Antibody Fv designs against a bacterial phage tail protein

A methionine on a short helix, surrounded by a largely acidic surface, was the most distinctive residue of the site on this phage tail protein. None of the antibodies described here was made or assayed; all structures and effects on binding were computed.

Target sequence: MKNITVKYGVDSLTKQVEADFTFGDLQDSDMFKAALGFGDRTKALVSGIEQSPDTVIPAGVTVVLETAANTKA

Starting Fv: VH: QVQLVQSGPEVKKPGASVKVSCKASGYTITRYAISWVRQAPGQGLEWLGWISFRNGKTNYAQKFQGRVTMTTDTSTSTASMELRSLRSDDTAVYYCARSNAHISLFDGSSGVESFDPWGQGTLVTVSS VL: DIQMTQSPVSLSASVGDRVTITCRASQSVDKFLNWYQQKPGRAPKLLIYYASTLKTGGPSRFSGRGSETEFSLTISSLQPEDFATYYCQQSYDSPLTFGQGTKLEIK

Here is the predicted structure of the unmutated complex.
Amino acid sequence: MKNITVKYGVDSLTKQVEADFTFGDLQDSDMFKAALGFGDRTKALVSGIEQSPDTVIPAGVTVVLETAANTKA
Amino acid sequence: QVQLVQSGPEVKKPGASVKVSCKASGYTITRYAISWVRQAPGQGLEWLGWISFRNGKTNYAQKFQGRVTMTTDTSTSTASMELRSLRSDDTAVYYCARSNAHISLFDGSSGVESFDPWGQGTLVTVSS
Amino acid sequence: DIQMTQSPVSLSASVGDRVTITCRASQSVDKFLNWYQQKPGRAPKLLIYYASTLKTGGPSRFSGRGSETEFSLTISSLQPEDFATYYCQQSYDSPLTFGQGTKLEIK
């Protein structure tokens, strides 16, 4: 188990999650979507650096979610 | 589109085993679990357990502990549930359902958020 | 195990009626409460998750509310296609458990 803090806009939520919880798991989570109000197209940032959805979220970090710019062709 | 497609109906005698398969498509299967839920004729829904495609971790309902085995094969995108020592009251439609996992509950166990989508169901009839 | 008790067990209502189905948990489940709709011969379908969030594309006449131990599902204006059995389900603690269902008949 690990604690993570997630911010979207002005909203913030800290939750305990499984140790192998990834940025993709966060972006796909119904609970986090419902609680923070983000949609299906986001990018996840740690200290301003975009993270791969397959990367495990380090314990104790703050993840900032933003609506994704158009990153597809 | 996200789909779960289950194996065909089974007829078994008491004491036998049954294995139901569930093939997933249309999504990243390693981010989700498969839950198994059954429904006896005219009755409500009963959860049997879940298995993670990521790591094969399982959580079985205590009622079925010792009689159920869940497995995954990521190369074929297939989850399977085997129920052993069948009884007549195991007659039911067995569903697989995709579930979000990996959120801790207050007791520190892995949680499952919701079931979406569901497979079409597999009728298992146990009769002597 | 967390027991989920729905009421009523069944009901009949007319098209256009406002219908409320309740679900009580034997202990707190926070907001980890989902609602499913099941039509005869079909698999259940997710309707509402996290107590009050309508699944994308779901009909806006459905709403959920509640937290902890007391939850409700409301249909603001009943339509003929809402004939179904409705189940609540807690996703707070293992084993995951469902309410016994509420059968809704349209009259």

Residues are numbered sequentially along each chain, not by an antibody scheme. In the starting model, that methionine, target Met31, lay against VH Ile103 and Glu113 and VL Phe32 and Tyr50. VH Arg31 formed salt bridges with target Asp28 and Asp54, and VH Arg54 with target Asp20 and Asp25. Each design was built on, and compared with, the best one so far, called the reference.

Design 1. The predicted effect of VH S104D on binding, judged against the reference, was a reduction. Ser104, in CDR-H3, had packed against target Met1, whereas the aspartate variant could not be placed reliably. A negative charge near target Glu18 may have been unwelcome. The starting Fv remained the reference.

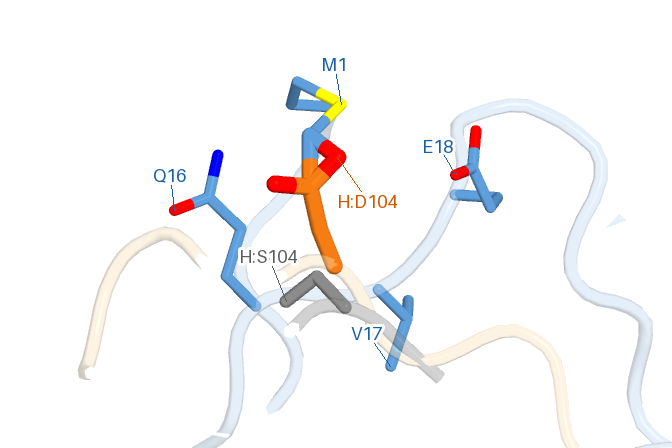
VH S104D near target Met1, Gln16, Val17 and Glu18, with the old side chain gray, the new one orange and target residues blue. The close-ups each come from a single predicted structure, whose polar contacts are dashed; the discussion ignores those that don't recur across predictions.

Design 2. For VH S114K + VL F32Y, the computed call was worse. VH Ser114 in CDR-H3 had hydrogen-bonded to target Asp30, and VL Phe32 in CDR-L1 had rested on Met31. No dependable complex emerged. Lysine might have been too long for the serine's place despite its complementary charge, but the added tyrosine hydroxyl could also have been responsible.

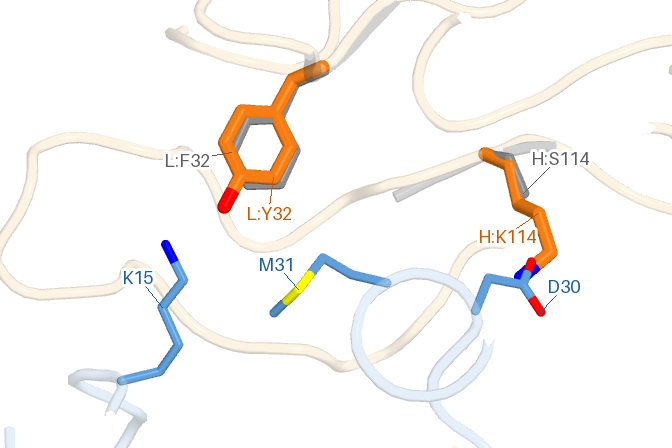
VH S114K + VL F32Y, overlaid on the reference pose, with target Lys15, Asp30 and Met31.

Design 3. VH S104K + VL F32D received a neutral verdict for predicted binding. Lysine kept the serine's packing on target Met1, while VL Asp32 made no lasting contact in place of the ring on Met31. That ring seemed dispensable here, unless the lysine offset its loss. Neither substitution was retained.

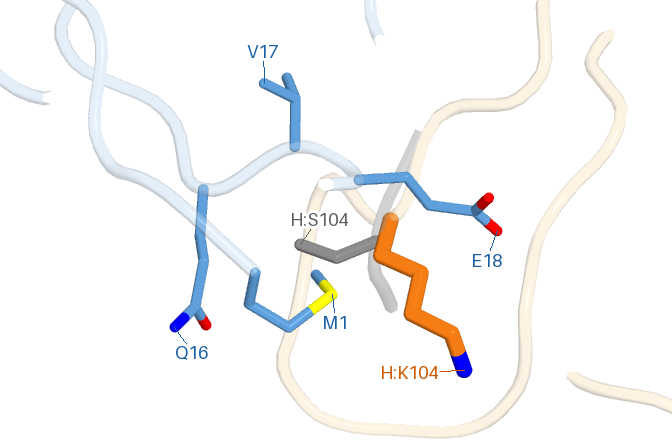
VH S104K with target Met1, Gln16, Val17 and Glu18.

Design 4. Relative to the reference, VH I103L made the Fv a better predicted binder. Isoleucine at this CDR-H3 position had packed on target Met31 and Phe32; leucine packed on Phe21 instead. Branching one carbon farther from the backbone may have fitted this hydrophobic patch more comfortably. This design became the reference.

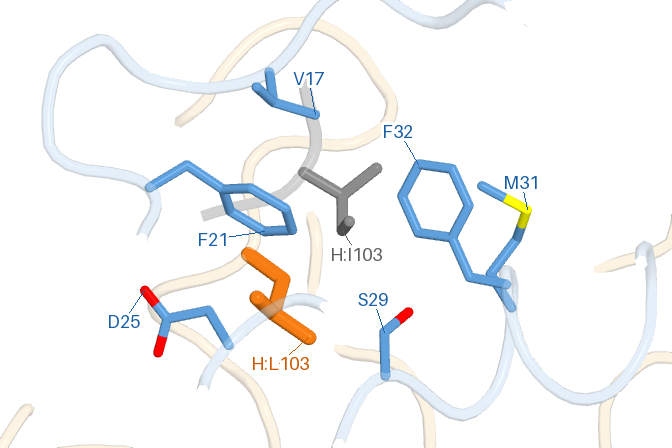
VH I103L among target Val17, Phe21, Met31 and Phe32.

Design 5. For this Fv, VH S104K alone was binding-neutral in the prediction. Serine had lain against target Met1 and Glu18, and lysine lay against Met1 and Gln16. It formed no salt bridge with Glu18, which may explain why a positive charge brought no benefit where a negative one had hurt. Serine stayed.

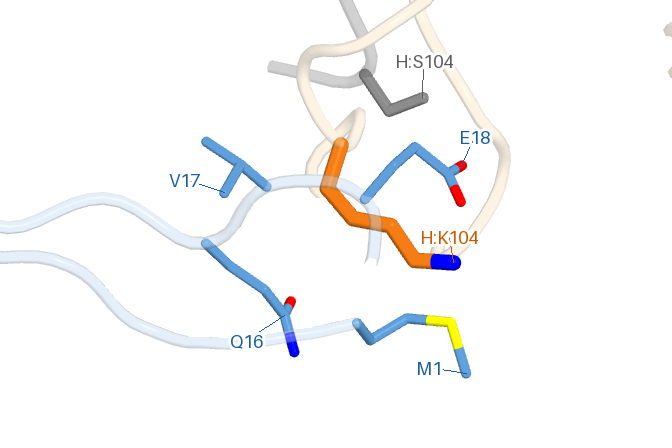
VH S104K beside target Met1, Gln16 and Glu18.

Design 6. With VH L105E + S114G, the Fv was expected to bind much more loosely. Leu105 in CDR-H3 had made no persistent contact, but Ser114 had hydrogen-bonded to target Asp30. The variant's position on the target was uncertain. Glycine removed the bonding hydroxyl and glutamate added charge near an acidic surface, so either could have contributed.

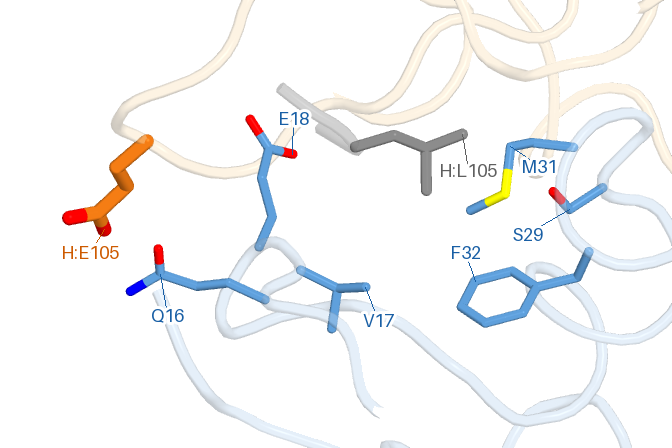
VH L105E, overlaid on the reference pose, near target Gln16, Glu18, Met31 and Phe32.

Design 7. The modelled effect of VH F106Q + G108R was a large improvement. In CDR-H3, Phe106 had lacked a stable partner, whereas glutamine packed against target Gln16. Gly108 had grazed Met1 and Glu18, and arginine made no consistent contact. Elsewhere, VH Ser114 gained a backbone hydrogen bond to Asp30, and VH Ser104 left Met1. A reseated loop or better charge complementarity might account for the gain, which could not be assigned to one substitution. Both entered the new reference.

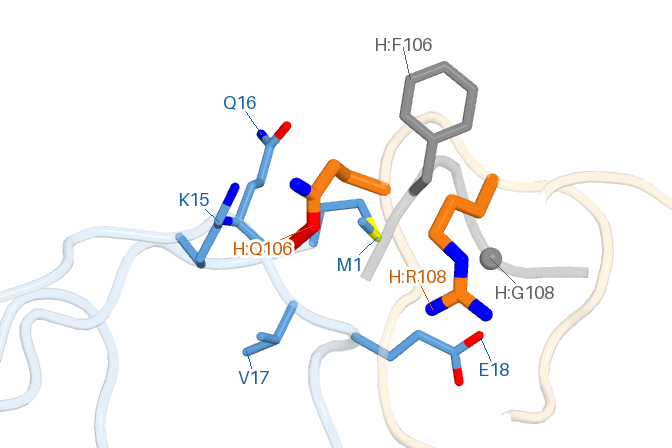
VH F106Q + G108R with target Met1, Lys15, Gln16 and Glu18.

Design 8. On VH R31H + L105V, the predicted call was far worse. Arg31 in CDR-H1 had packed on target Gly24 and paired with Asp28, while Leu105 now rested on Phe21 in the reference. The variant had no well-defined binding mode. Histidine, shorter and mostly uncharged, would struggle to replace the salt bridge, although valine's shorter reach may also have mattered.

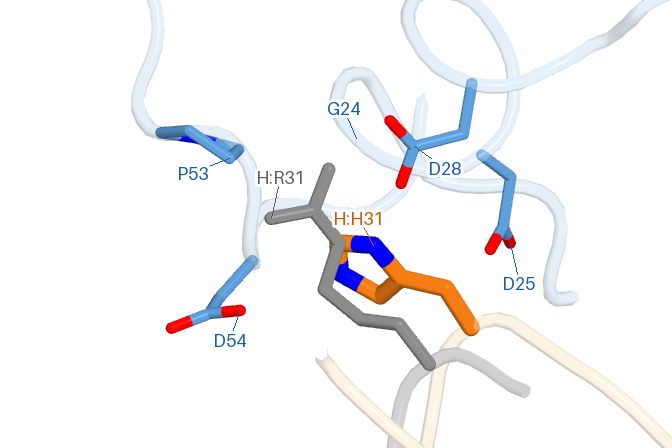
VH R31H near target Gly24, Asp25, Asp28 and Asp54.

Design 9. The computed verdict on VH L105I was neutral. Leucine's packing on target Phe21 gave way to glancing contacts with Lys15, Gln16, Val17 and Met31. That particular Phe21 contact therefore appeared inessential, at least with an equally large aliphatic residue in place. Leucine was kept.

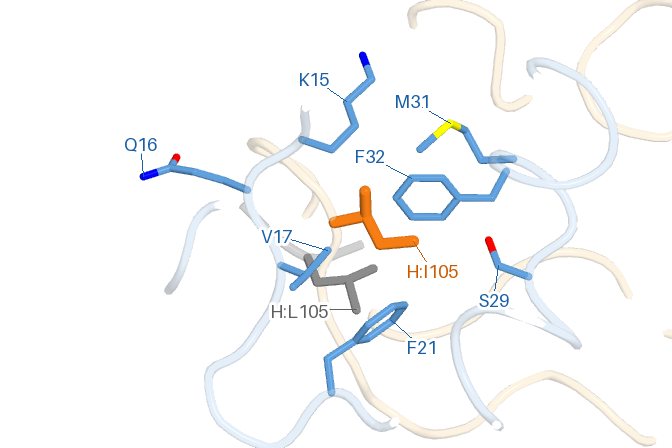
VH L105I among target Lys15, Gln16, Val17, Phe21 and Met31.

Design 10. Compared with the reference, VH R54N made the Fv a much poorer predicted binder. Arg54 in CDR-H2 had formed salt bridges with both target Asp20 and Asp25; asparagine only brushed Asp20. As a lone substitution, it gave direct evidence for this arginine, whose length and positive charge probably let it serve two carboxylates at once.

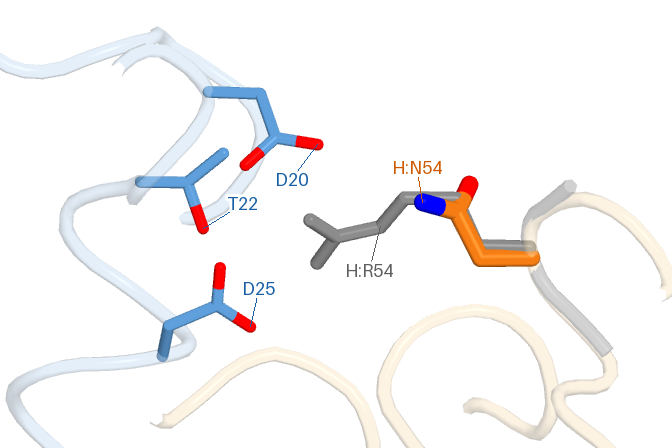
VH R54N with target Asp20, Thr22 and Asp25.

Design 11. VH S104G + Q106F hindered binding in the model. Glycine, like serine, only skimmed target Met1 and the stretch from Gln16 to Glu18. The restored phenylalanine packed on Lys15, where glutamine had packed on Gln16. Since VH Arg108 was still present, the loss was consistent with a role for Gln106, but glycine might equally have loosened the loop.

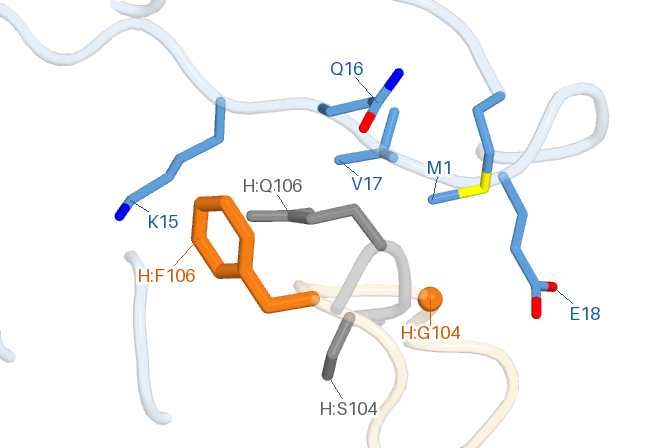
VH S104G + Q106F along target Met1, Lys15, Gln16, Val17 and Glu18.

Design 12. Once VL Y50R was introduced, the Fv was predicted to bind far more loosely. Tyr50 in CDR-L2 had covered target Met31 and Ala34, and the arginine variant yielded no trustworthy complex. A broad aromatic face probably suited this nonpolar part of the helix better than a flexible cation, despite the acids nearby.

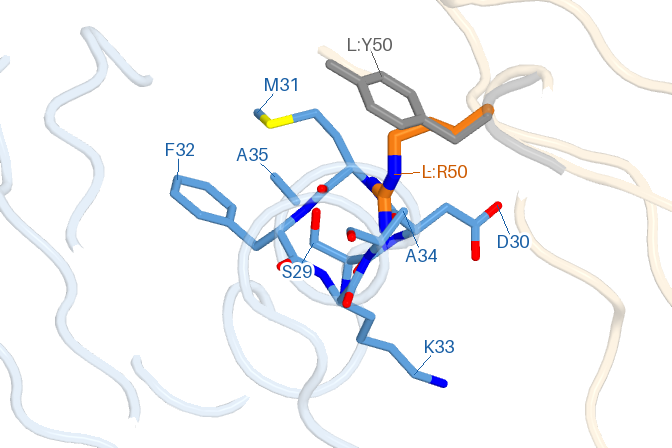
VL Y50R, overlaid on the reference pose, with target Asp30, Met31, Lys33 and Ala34.

Design 13. The expected effect of VH R54N + H102A on binding was a large reduction. Arg54 had bridged target Asp20 and Asp25, and His102 in CDR-H3 had packed on Asp25. The variant could not be positioned with confidence. R54N had already been very costly alone, so the result said little about the histidine.

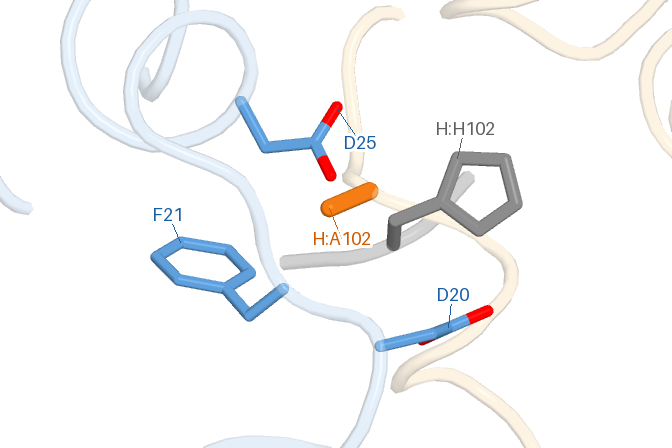
VH H102A, overlaid on the reference pose, near target Asp20, Phe21 and Asp25.

Design 14. For VH Y32W + R54Q, the modelled call was worse. Tryptophan in CDR-H1 kept the tyrosine's packing on target Asp28 but lost its hydrogen bond. Glutamine held no regular contact in place of the salt bridges to Asp20 and Asp25. VH Arg31 gained a salt bridge to target Asp54, apparently too little to make up for the missing polar contacts.

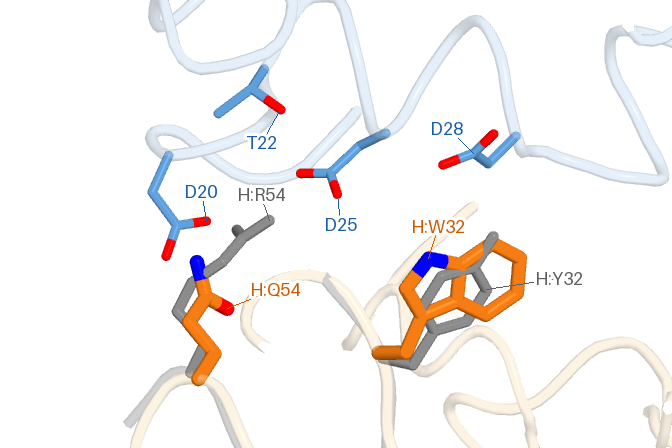
VH Y32W + R54Q with target Asp20, Thr22, Asp25 and Asp28.

Design 15. The verdict on VH L105F + VL Y50E was a large predicted loss. VH Leu105 had lain on target Phe21, and VL Tyr50 on Met31 and Ala34; no credible arrangement was found for the variant. Replacing the tyrosine with another charged residue was a plausible cause, given Design 12, though the bulkier phenylalanine could not be excluded.

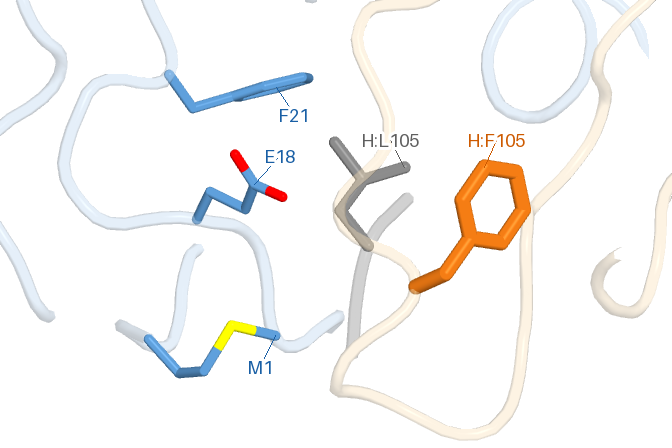
VH L105F, overlaid on the reference pose, with target Met1, Glu18 and Phe21.

Design 16. Relative to the reference, VH Y32F + L105Q made the Fv a far poorer binder in the prediction. Phenylalanine still packed on target Asp28 but had no hydroxyl to bond with it. Glutamine gave up leucine's packing on Phe21 and only grazed Glu18. The missing hydrogen bond and the polar replacement for leucine were both possible causes.

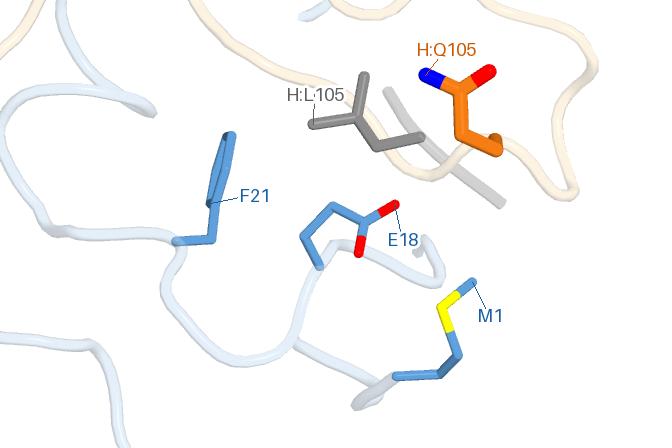
VH L105Q near target Met1, Glu18 and Phe21.

Design 17. For this Fv, VL S91N + D93N was predicted to help binding. Neither CDR-L3 position held a sustained contact before or after, although VH Asn100 gained packing on target Asp28. Local contacts did not explain the gain; removing a negative charge from a binder facing an acidic site may have helped indirectly. This design became the reference.

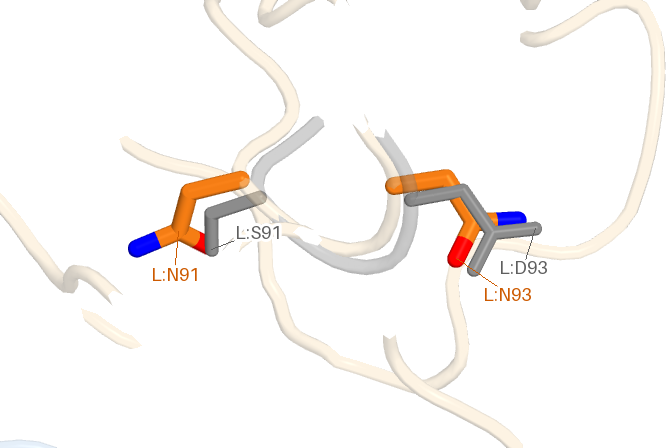
VL S91N + D93N, with no target residue close enough to be drawn.

Design 17 was the best overall, carrying VH I103L + F106Q + G108R and VL S91N + D93N. It was predicted to bind far better than the starting Fv, and its interface was modelled with confidence.

Final Fv: VH: QVQLVQSGPEVKKPGASVKVSCKASGYTITRYAISWVRQAPGQGLEWLGWISFRNGKTNYAQKFQGRVTMTTDTSTSTASMELRSLRSDDTAVYYCARSNAHLSLQDRSSGVESFDPWGQGTLVTVSS VL: DIQMTQSPVSLSASVGDRVTITCRASQSVDKFLNWYQQKPGRAPKLLIYYASTLKTGGPSRFSGRGSETEFSLTISSLQPEDFATYYCQQNYNSPLTFGQGTKLEIK

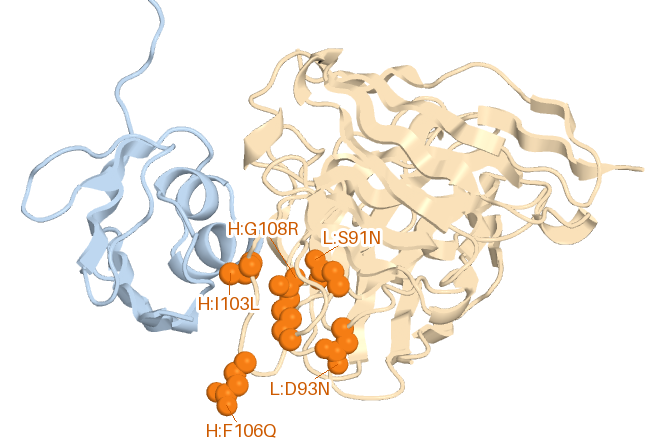
The final complex, with the target pale blue, the Fv pale orange and side chains that differ from the start as orange spheres.

Across the acidic part of the site, the predictions favored long cations and hydrogen-bond donors. The clearest case was VH Arg54, spanning target Asp20 and Asp25. VH Arg31 and Tyr32 on Asp28, and VH Ser114 on Asp30, also appeared worth keeping, although they were changed only in pairs. VH Asn100 and Glu113, which bonded to the target backbone from Asp28 to Met31 in the final model, were never varied.

On the nonpolar patch, the predictions favored the aromatic VL Tyr50 over target Met31 and Ala34, and leucine at VH 103, which finally reached both Phe21 and Met31. Leucine and isoleucine served about equally at VH 105, as did serine and lysine at VH 104. VH Gln106 with Arg108, and VL Asn91 with Asn93, were supported as pairs.

The predictions argued against neutral amides at VH 54, an acid at VH 104 and charged replacements for VL Tyr50. Positive charge was no general remedy on this acidic target: it seemed most valuable where it reached a carboxylate, while the surface around Met31 favored hydrophobic cover.